# Substitutions in a minibinder against PatD

A lone phenylalanine, with a methionine and a leucine on the preceding helical turns, marks the binding site on the heterocyst frequency control protein PatD from Cyanophyceae. A 65-residue minibinder was varied against this site. All structures and binding effects described here were predicted by computation, and none is an experimental finding.

Target sequence: MLSRYQQRYQEFAQLLEGLQLQAANSVLAGGKLRQSVQQAQQFFGQQLLTLDSSDLSPVQEAQIRAYQTEISKQLQLLGMDVRFLQAARAQATATNRQTQLKSRIETLLSYCNTIVELA

Starting binder sequence: VSRRARFTEEDVERFEREFEEEADEAYEEGDDDPEELRSLVAQARRLVRNMYRDFRRRNRRLGRD

In the starting model, the binder's second helix ran along the target from Thr69 to Phe84, while its first helix reached target Leu77 and Arg97. The loop between them met target Arg89, Ala90, Thr93 and Arg97, and the N-terminal loop lay against the other end of the site. Each mutant was made from, and compared with, the best design so far, termed the reference.

## Q43L

Binder Gln43, in the second helix, lay against target Met80 and hydrogen-bonded to Arg83. Binding was evaluated for Q43L, which was predicted to hurt it. Leucine touched both residues but could not form the hydrogen bond, a likely cost, although contacts also shifted elsewhere.

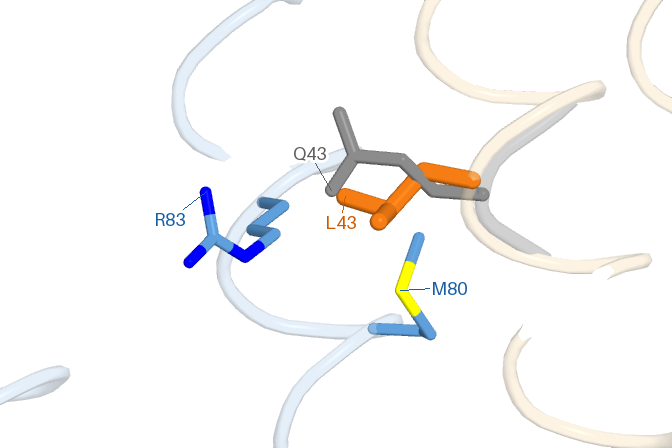
Q43L beside target Met80 and Arg83, with the old side chain gray, the new one orange and target residues blue. Dashes in these pictures mark polar contacts in a single prediction; the text goes by what most predictions agree on, which may be fewer bonds.

## R6Y

Binder Arg6, in the N-terminal loop, hydrogen-bonded through its backbone to target Lys73. In predicted binding, the R6Y mutant was impaired. Tyrosine only grazed target Glu70 and Lys73, and the bond was lost, suggesting that the side chain influenced how the loop lay.

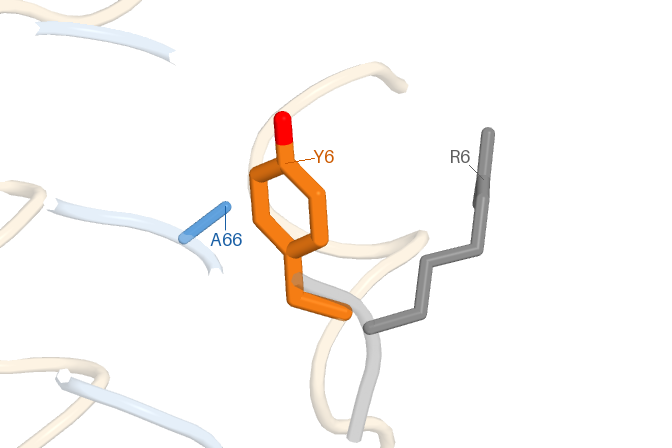
R6Y shown with target Ala66.

## R4P/A5G

In the same loop, binder Arg4 brushed target Ala66, and binder Ala5 rested on target Thr69. Computed binding strength for R4P/A5G seemed higher than for the reference. Pro4 packed against target Ala66 and Tyr67, while the Gly5 backbone hydrogen-bonded to the Ala66 backbone and to Glu70. Proline may have stiffened the loop while glycine let it approach closely. Both substitutions were carried forward.

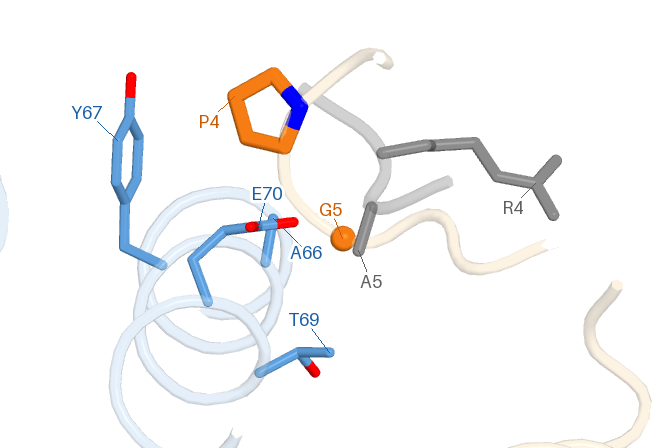
R4P/A5G with target Ala66, Tyr67, Thr69 and Glu70.

## G5R/A44L

Binder Gly5 made those two backbone bonds, and Ala44, in the second helix, contacted target Met80. Modelling indicated that G5R/A44L hurt binding severely. The binder could no longer be placed reliably. Either larger side chain could have crowded a close-fitting position.

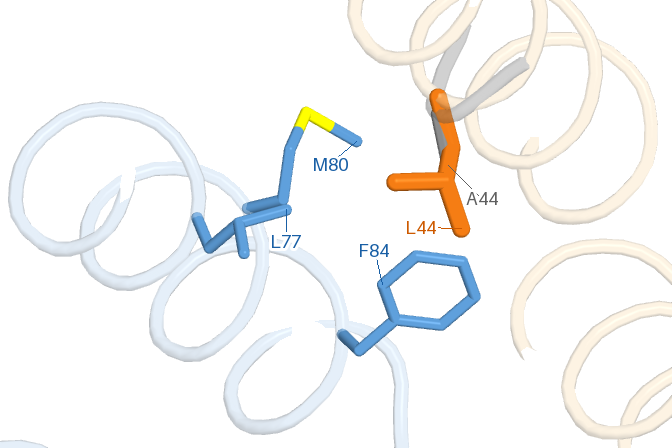
A44L with target Leu77, Met80 and Phe84.

## F15E/F55D

Binder Phe15, in the first helix, covered target Leu77, and binder Phe55, in the second, lay on target Thr69. The F15E/F55D mutant was impaired in modelled binding. Glu15 scarcely reached target Leu77 and Arg104, while Asp55 formed a salt bridge with target Lys73. The new charge pair apparently did not compensate for the lost aromatic packing.

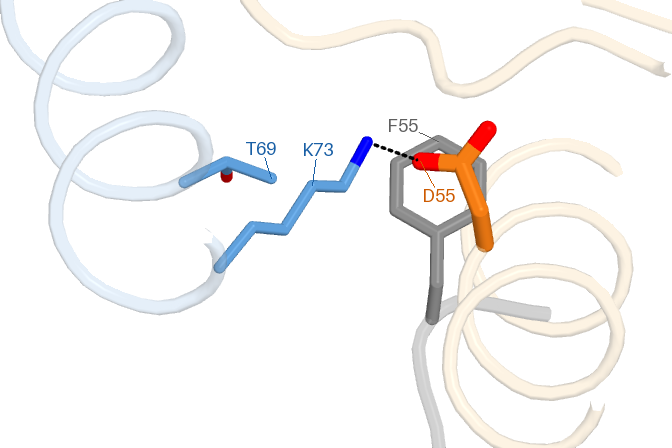
F55D with target Thr69 and Lys73.

## M51Q

Binder Met51, in the second helix, sat among target Lys73, Gln76 and Leu77. Predicted binding for M51Q was far weaker than for the reference, and no dependable arrangement of the complex emerged. Glutamine is similar in length to methionine, so its polar amide was probably ill suited to the hydrocarbon portions of these neighbors.

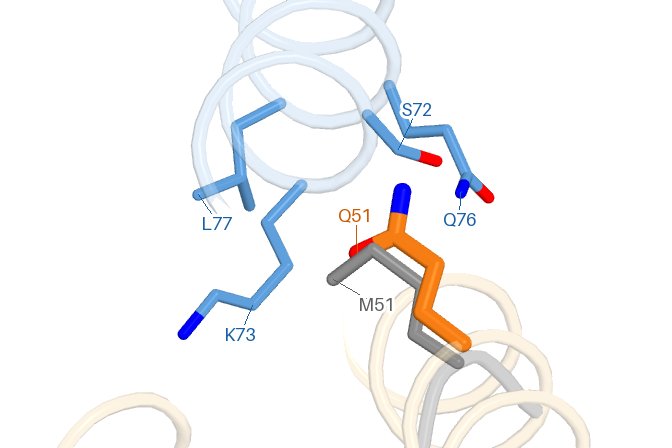
M51Q laid onto the earlier design's pose, with target Ser72, Lys73, Gln76 and Leu77.

## F15I/D33L

Binder Phe15 packed against target Leu77, while Asp33, in the binder's connecting loop, grazed target Arg89. On evaluation, F15I/D33L hurt predicted binding. Ile15 still contacted Leu77, but Leu33 had no lasting partner, and binder Asp31 and Asp32 lost hydrogen bonds to the target. A disturbed loop was a plausible cause, though the substitutions were not separated.

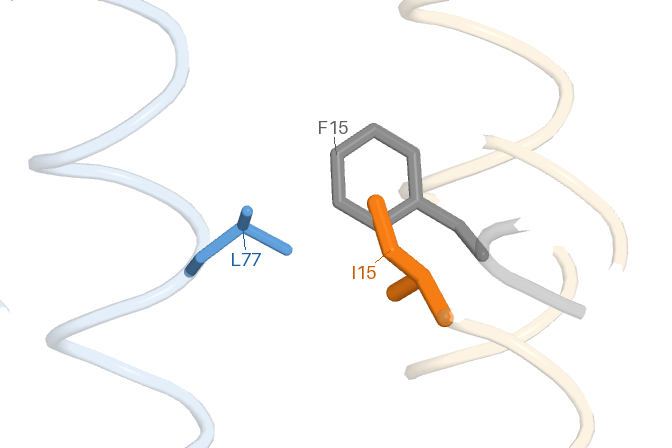
F15I with target Leu77.

## D32I/M51L

Binder Asp32 hydrogen-bonded to the backbone of target Arg89 and formed a salt bridge with Arg97; binder Met51 contacted target Lys73, Gln76 and Leu77. Computed binding was greatly impaired in D32I/M51L. The binder's position became uncertain, leaving no contacts to interpret. Isoleucine can make neither of aspartate's polar interactions, and branched leucine may have fitted less well than methionine.

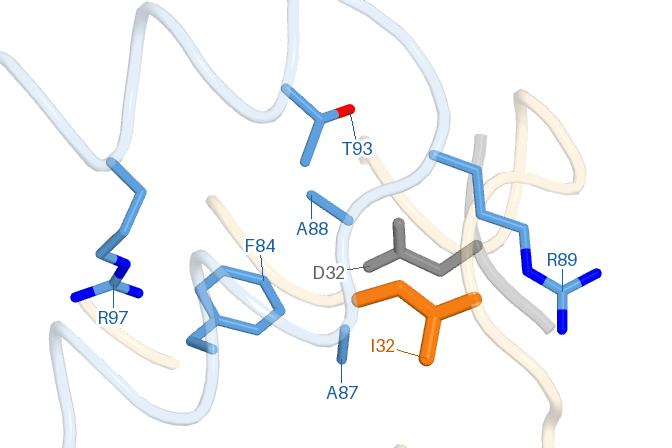
D32I with target Phe84, Arg89, Thr93 and Arg97.

## G5M

The backbone of binder Gly5 bonded to target Ala66 and Glu70. Expected binding strength for G5M fell far below that of the reference. Methionine only skimmed those residues, and the bond from binder Arg6 to target Lys73 also disappeared. This single substitution suggested that a side chain here kept the loop from settling against the target.

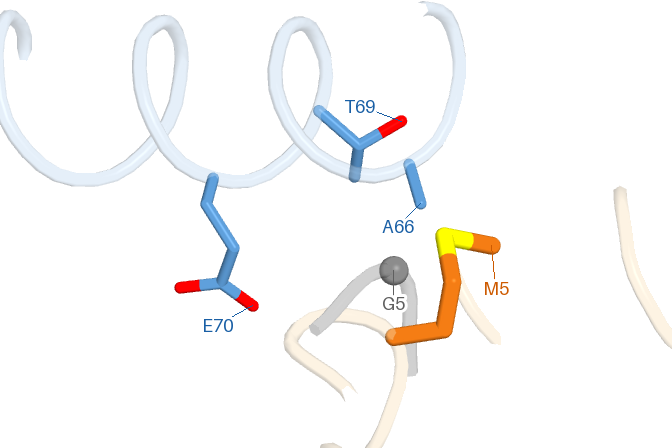
G5M with target Ala66, Thr69 and Glu70.

## L40F

Binder Leu40, in the second helix, lay against target Arg83 and Phe84. L40F was predicted to hurt binding substantially, and the model gave no trustworthy placement. Since both residues are hydrophobic, the size or shape of the rigid ring was the likely problem.

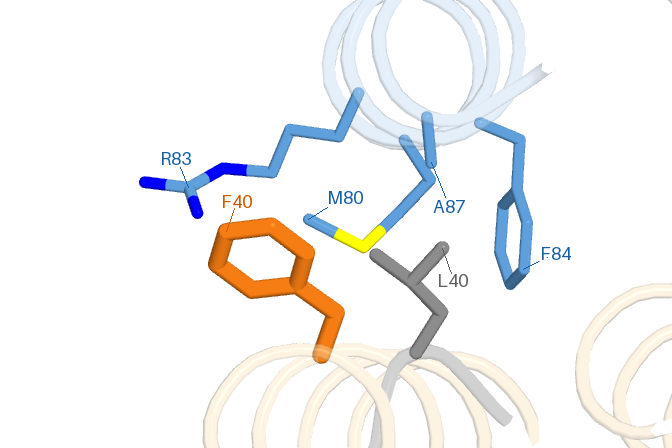
L40F with target Met80, Arg83, Phe84 and Ala87.

## A26Y/D31L

Binder Ala26, in the first helix, lightly touched target Arg97. Asp31, in the binder's connecting loop, contacted target Ala90 and Thr93 and hydrogen-bonded to the latter. The A26Y/D31L mutant was severely impaired in predicted binding, with no well-defined complex. The added bulk, the removal of a hydrogen-bonding group, or both may have been responsible.

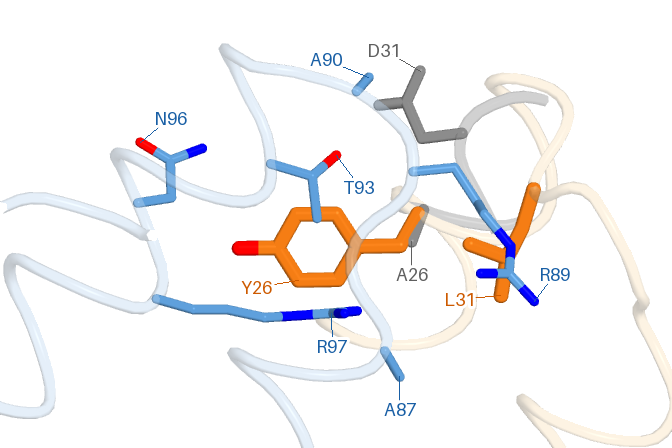
A26Y/D31L laid onto the earlier design's pose, with target Ala90, Thr93 and Arg97.

## D33W

Binder Asp33 made only marginal contact with target Arg89. Modelled binding for D33W seemed much weaker than for the reference. Tryptophan packed against target Phe84 and Ala87, but the binder sat differently. The large ring may have reached this hydrophobic patch at the expense of the original fit.

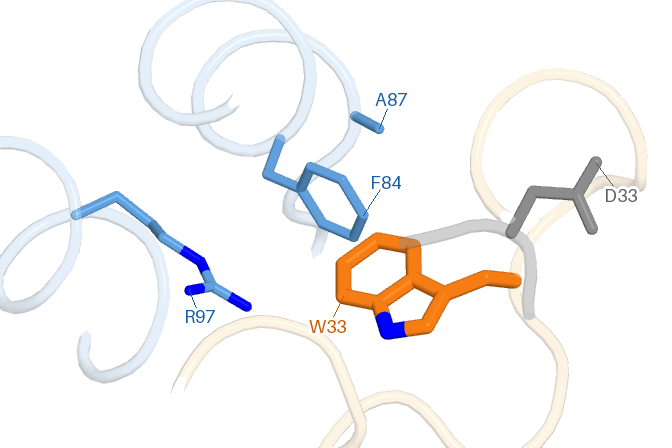
D33W with target Phe84, Ala87 and Arg97, the old binder laid onto the new pose.

## L37A/M51L

In the second helix, binder Leu37 grazed target Phe84 and Arg97, and binder Met51 contacted target Lys73, Gln76 and Leu77. L37A/M51L hurt computed binding. Ala37 had no persistent contact, Leu51 lost Leu77, and binder Arg6 and Asp32 each lost a hydrogen bond. The shorter side chains probably filled the interface less well. The milder result than for D32I/M51L suggested that D32I had contributed to that earlier loss.

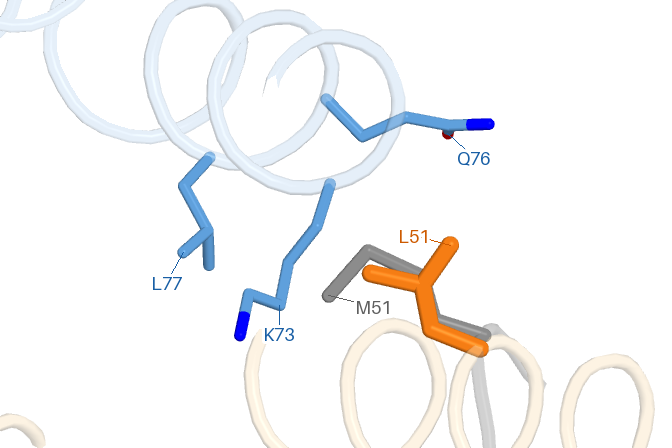
M51L with target Lys73, Gln76 and Leu77.

## F55N

Binder Phe55 rested on target Thr69. Predicted binding was impaired in the F55N mutant. Asparagine hardly reached Thr69, and binder Glu36 and Leu47 lost their packing against target Ala87 and Leu77, respectively. The ring may therefore have helped to seat the whole second helix.

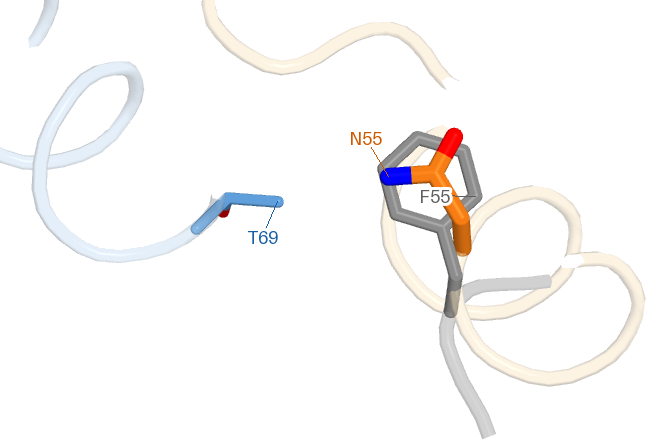
F55N with target Thr69.

## Q43Y/M51D

Binder Gln43 engaged target Met80 and Arg83, and binder Met51 lay among target Lys73, Gln76 and Leu77. Computed affinity for Q43Y/M51D was far lower than for the reference, and the binder had no reliable position. A charge beside Leu77 was plausibly unfavorable, in line with M51Q, although the tyrosine may also have contributed.

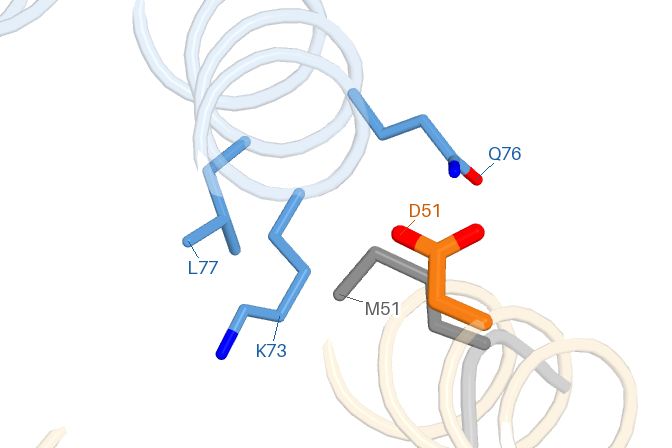
M51D laid onto the earlier design's pose, with target Lys73, Gln76 and Leu77.

## F19Y

Binder Phe19, in the first helix, only brushed target Leu77. Binding was evaluated for F19Y, which was predicted to help it. Tyrosine packed against both Leu77 and Phe84 of the target, probably covering the hydrophobic patch more fully. No hydrogen bond to the target explained the role of the added hydroxyl. The mutant became the reference.

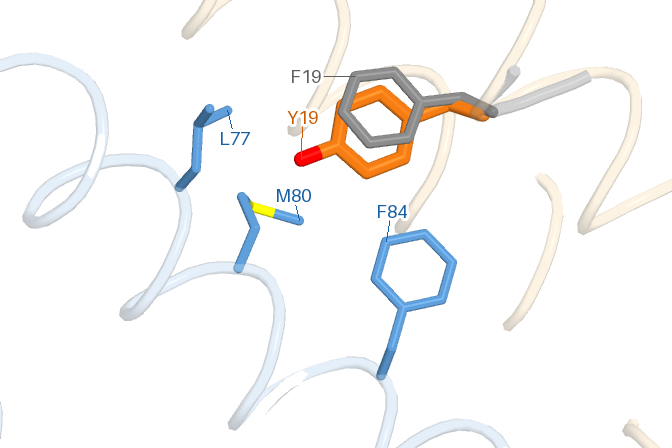
F19Y with target Leu77, Met80 and Phe84.

## F15E/D32L

Binder Phe15 contacted target Leu77, and binder Asp32 linked the target's Arg89 backbone and Arg97. In modelled binding, F15E/D32L was strongly impaired. Glu15 retained little contact, Leu32 exchanged both polar links for packing against target Ala87, and binder Gly5 lost its bond to target Glu70. Each new side chain appeared chemically mismatched to its surroundings.

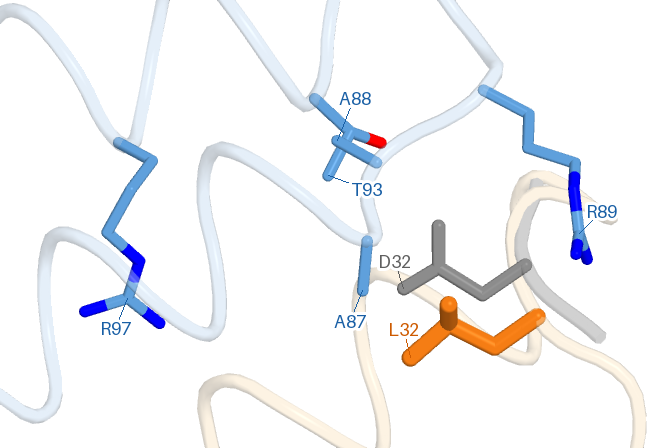
D32L with target Ala87, Arg89, Thr93 and Arg97.

## T8P/F15E

Binder Thr8, in the N-terminal loop, had no stable target contact, whereas Phe15 lay on target Leu77. Predicted binding strength for T8P/F15E seemed lower than for the reference. Pro8 likewise found no partner, Glu15 only grazed Leu77, and binder Gly5 lost its bond to target Glu70, despite some new packing elsewhere. All three mutants containing F15E fared worse, implicating the lost hydrophobic contact, but it was never tested alone.

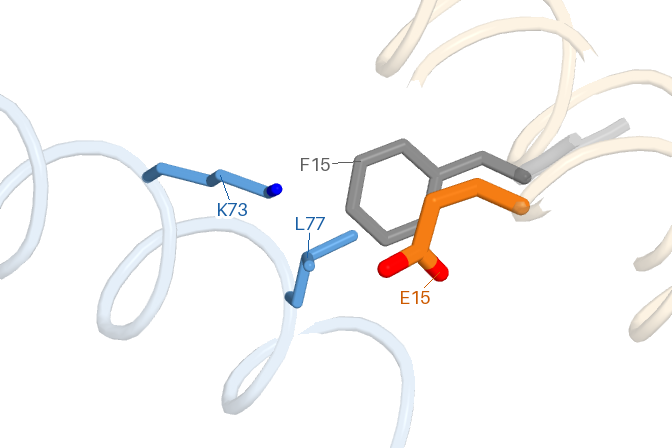
F15E with target Lys73 and Leu77.

## G5A/E36D

Binder Gly5 bonded to target Ala66 and Glu70. Glu36, in the binder's second helix, touched target Ala87 and formed a salt bridge with Arg89. G5A/E36D was computed to hurt binding greatly. Ala5 merely brushed Glu70, binder Arg6 lost its bond to target Lys73, and Asp36 held no steady contact. The methyl group may have displaced the loop, and aspartate was perhaps too short to reach Arg89.

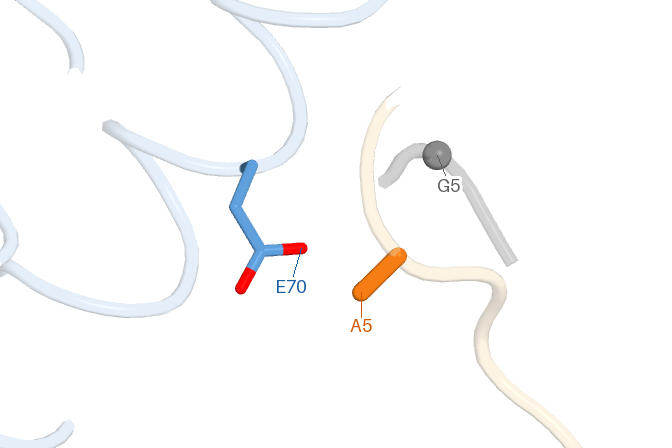
G5A with target Glu70, the old binder laid onto the new pose.

## R4P/A5G/F19Y and the preferences of the site

The best design carried R4P/A5G/F19Y. Its predicted binding was far better than that of the starting binder, and its interface was modelled with confidence.

Final binder sequence: VSRPGRFTEEDVERFEREYEEEADEAYEEGDDDPEELRSLVAQARRLVRNMYRDFRRRNRRLGRD

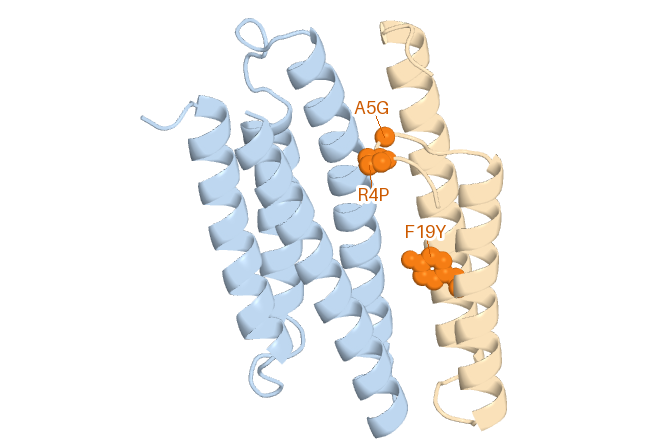
The final complex, with the target pale blue, the binder pale orange and the side chains of R4P/A5G/F19Y as orange spheres.

At the center of the site, the predictions favored closely fitted, largely hydrophobic side chains over target Leu77, Met80 and Phe84. These were Phe15, Tyr19, Leu40, a small Ala44 and a flexible Met51 on the binder, with Phe55 extending the packing to target Thr69. At one end, they favored binder Pro4 followed by Gly5, whose backbone bonded to target Ala66 and Glu70, with Arg6 retained. Toward the other, they favored polar partners: binder Gln43 for target Arg83, and the acidic binder residues Asp31, Asp32 and Glu36 for target Thr93, Arg97 and Arg89. Support for binder positions 4, 15, 31, 32, 36 and 44 came only from paired substitutions.

The predictions argued against adding a side chain at binder position 5, placing polar residues at 15, 51 or 55, introducing aromatic rings at 6, 33 or 40, and making Gln43 or the acidic loop hydrophobic.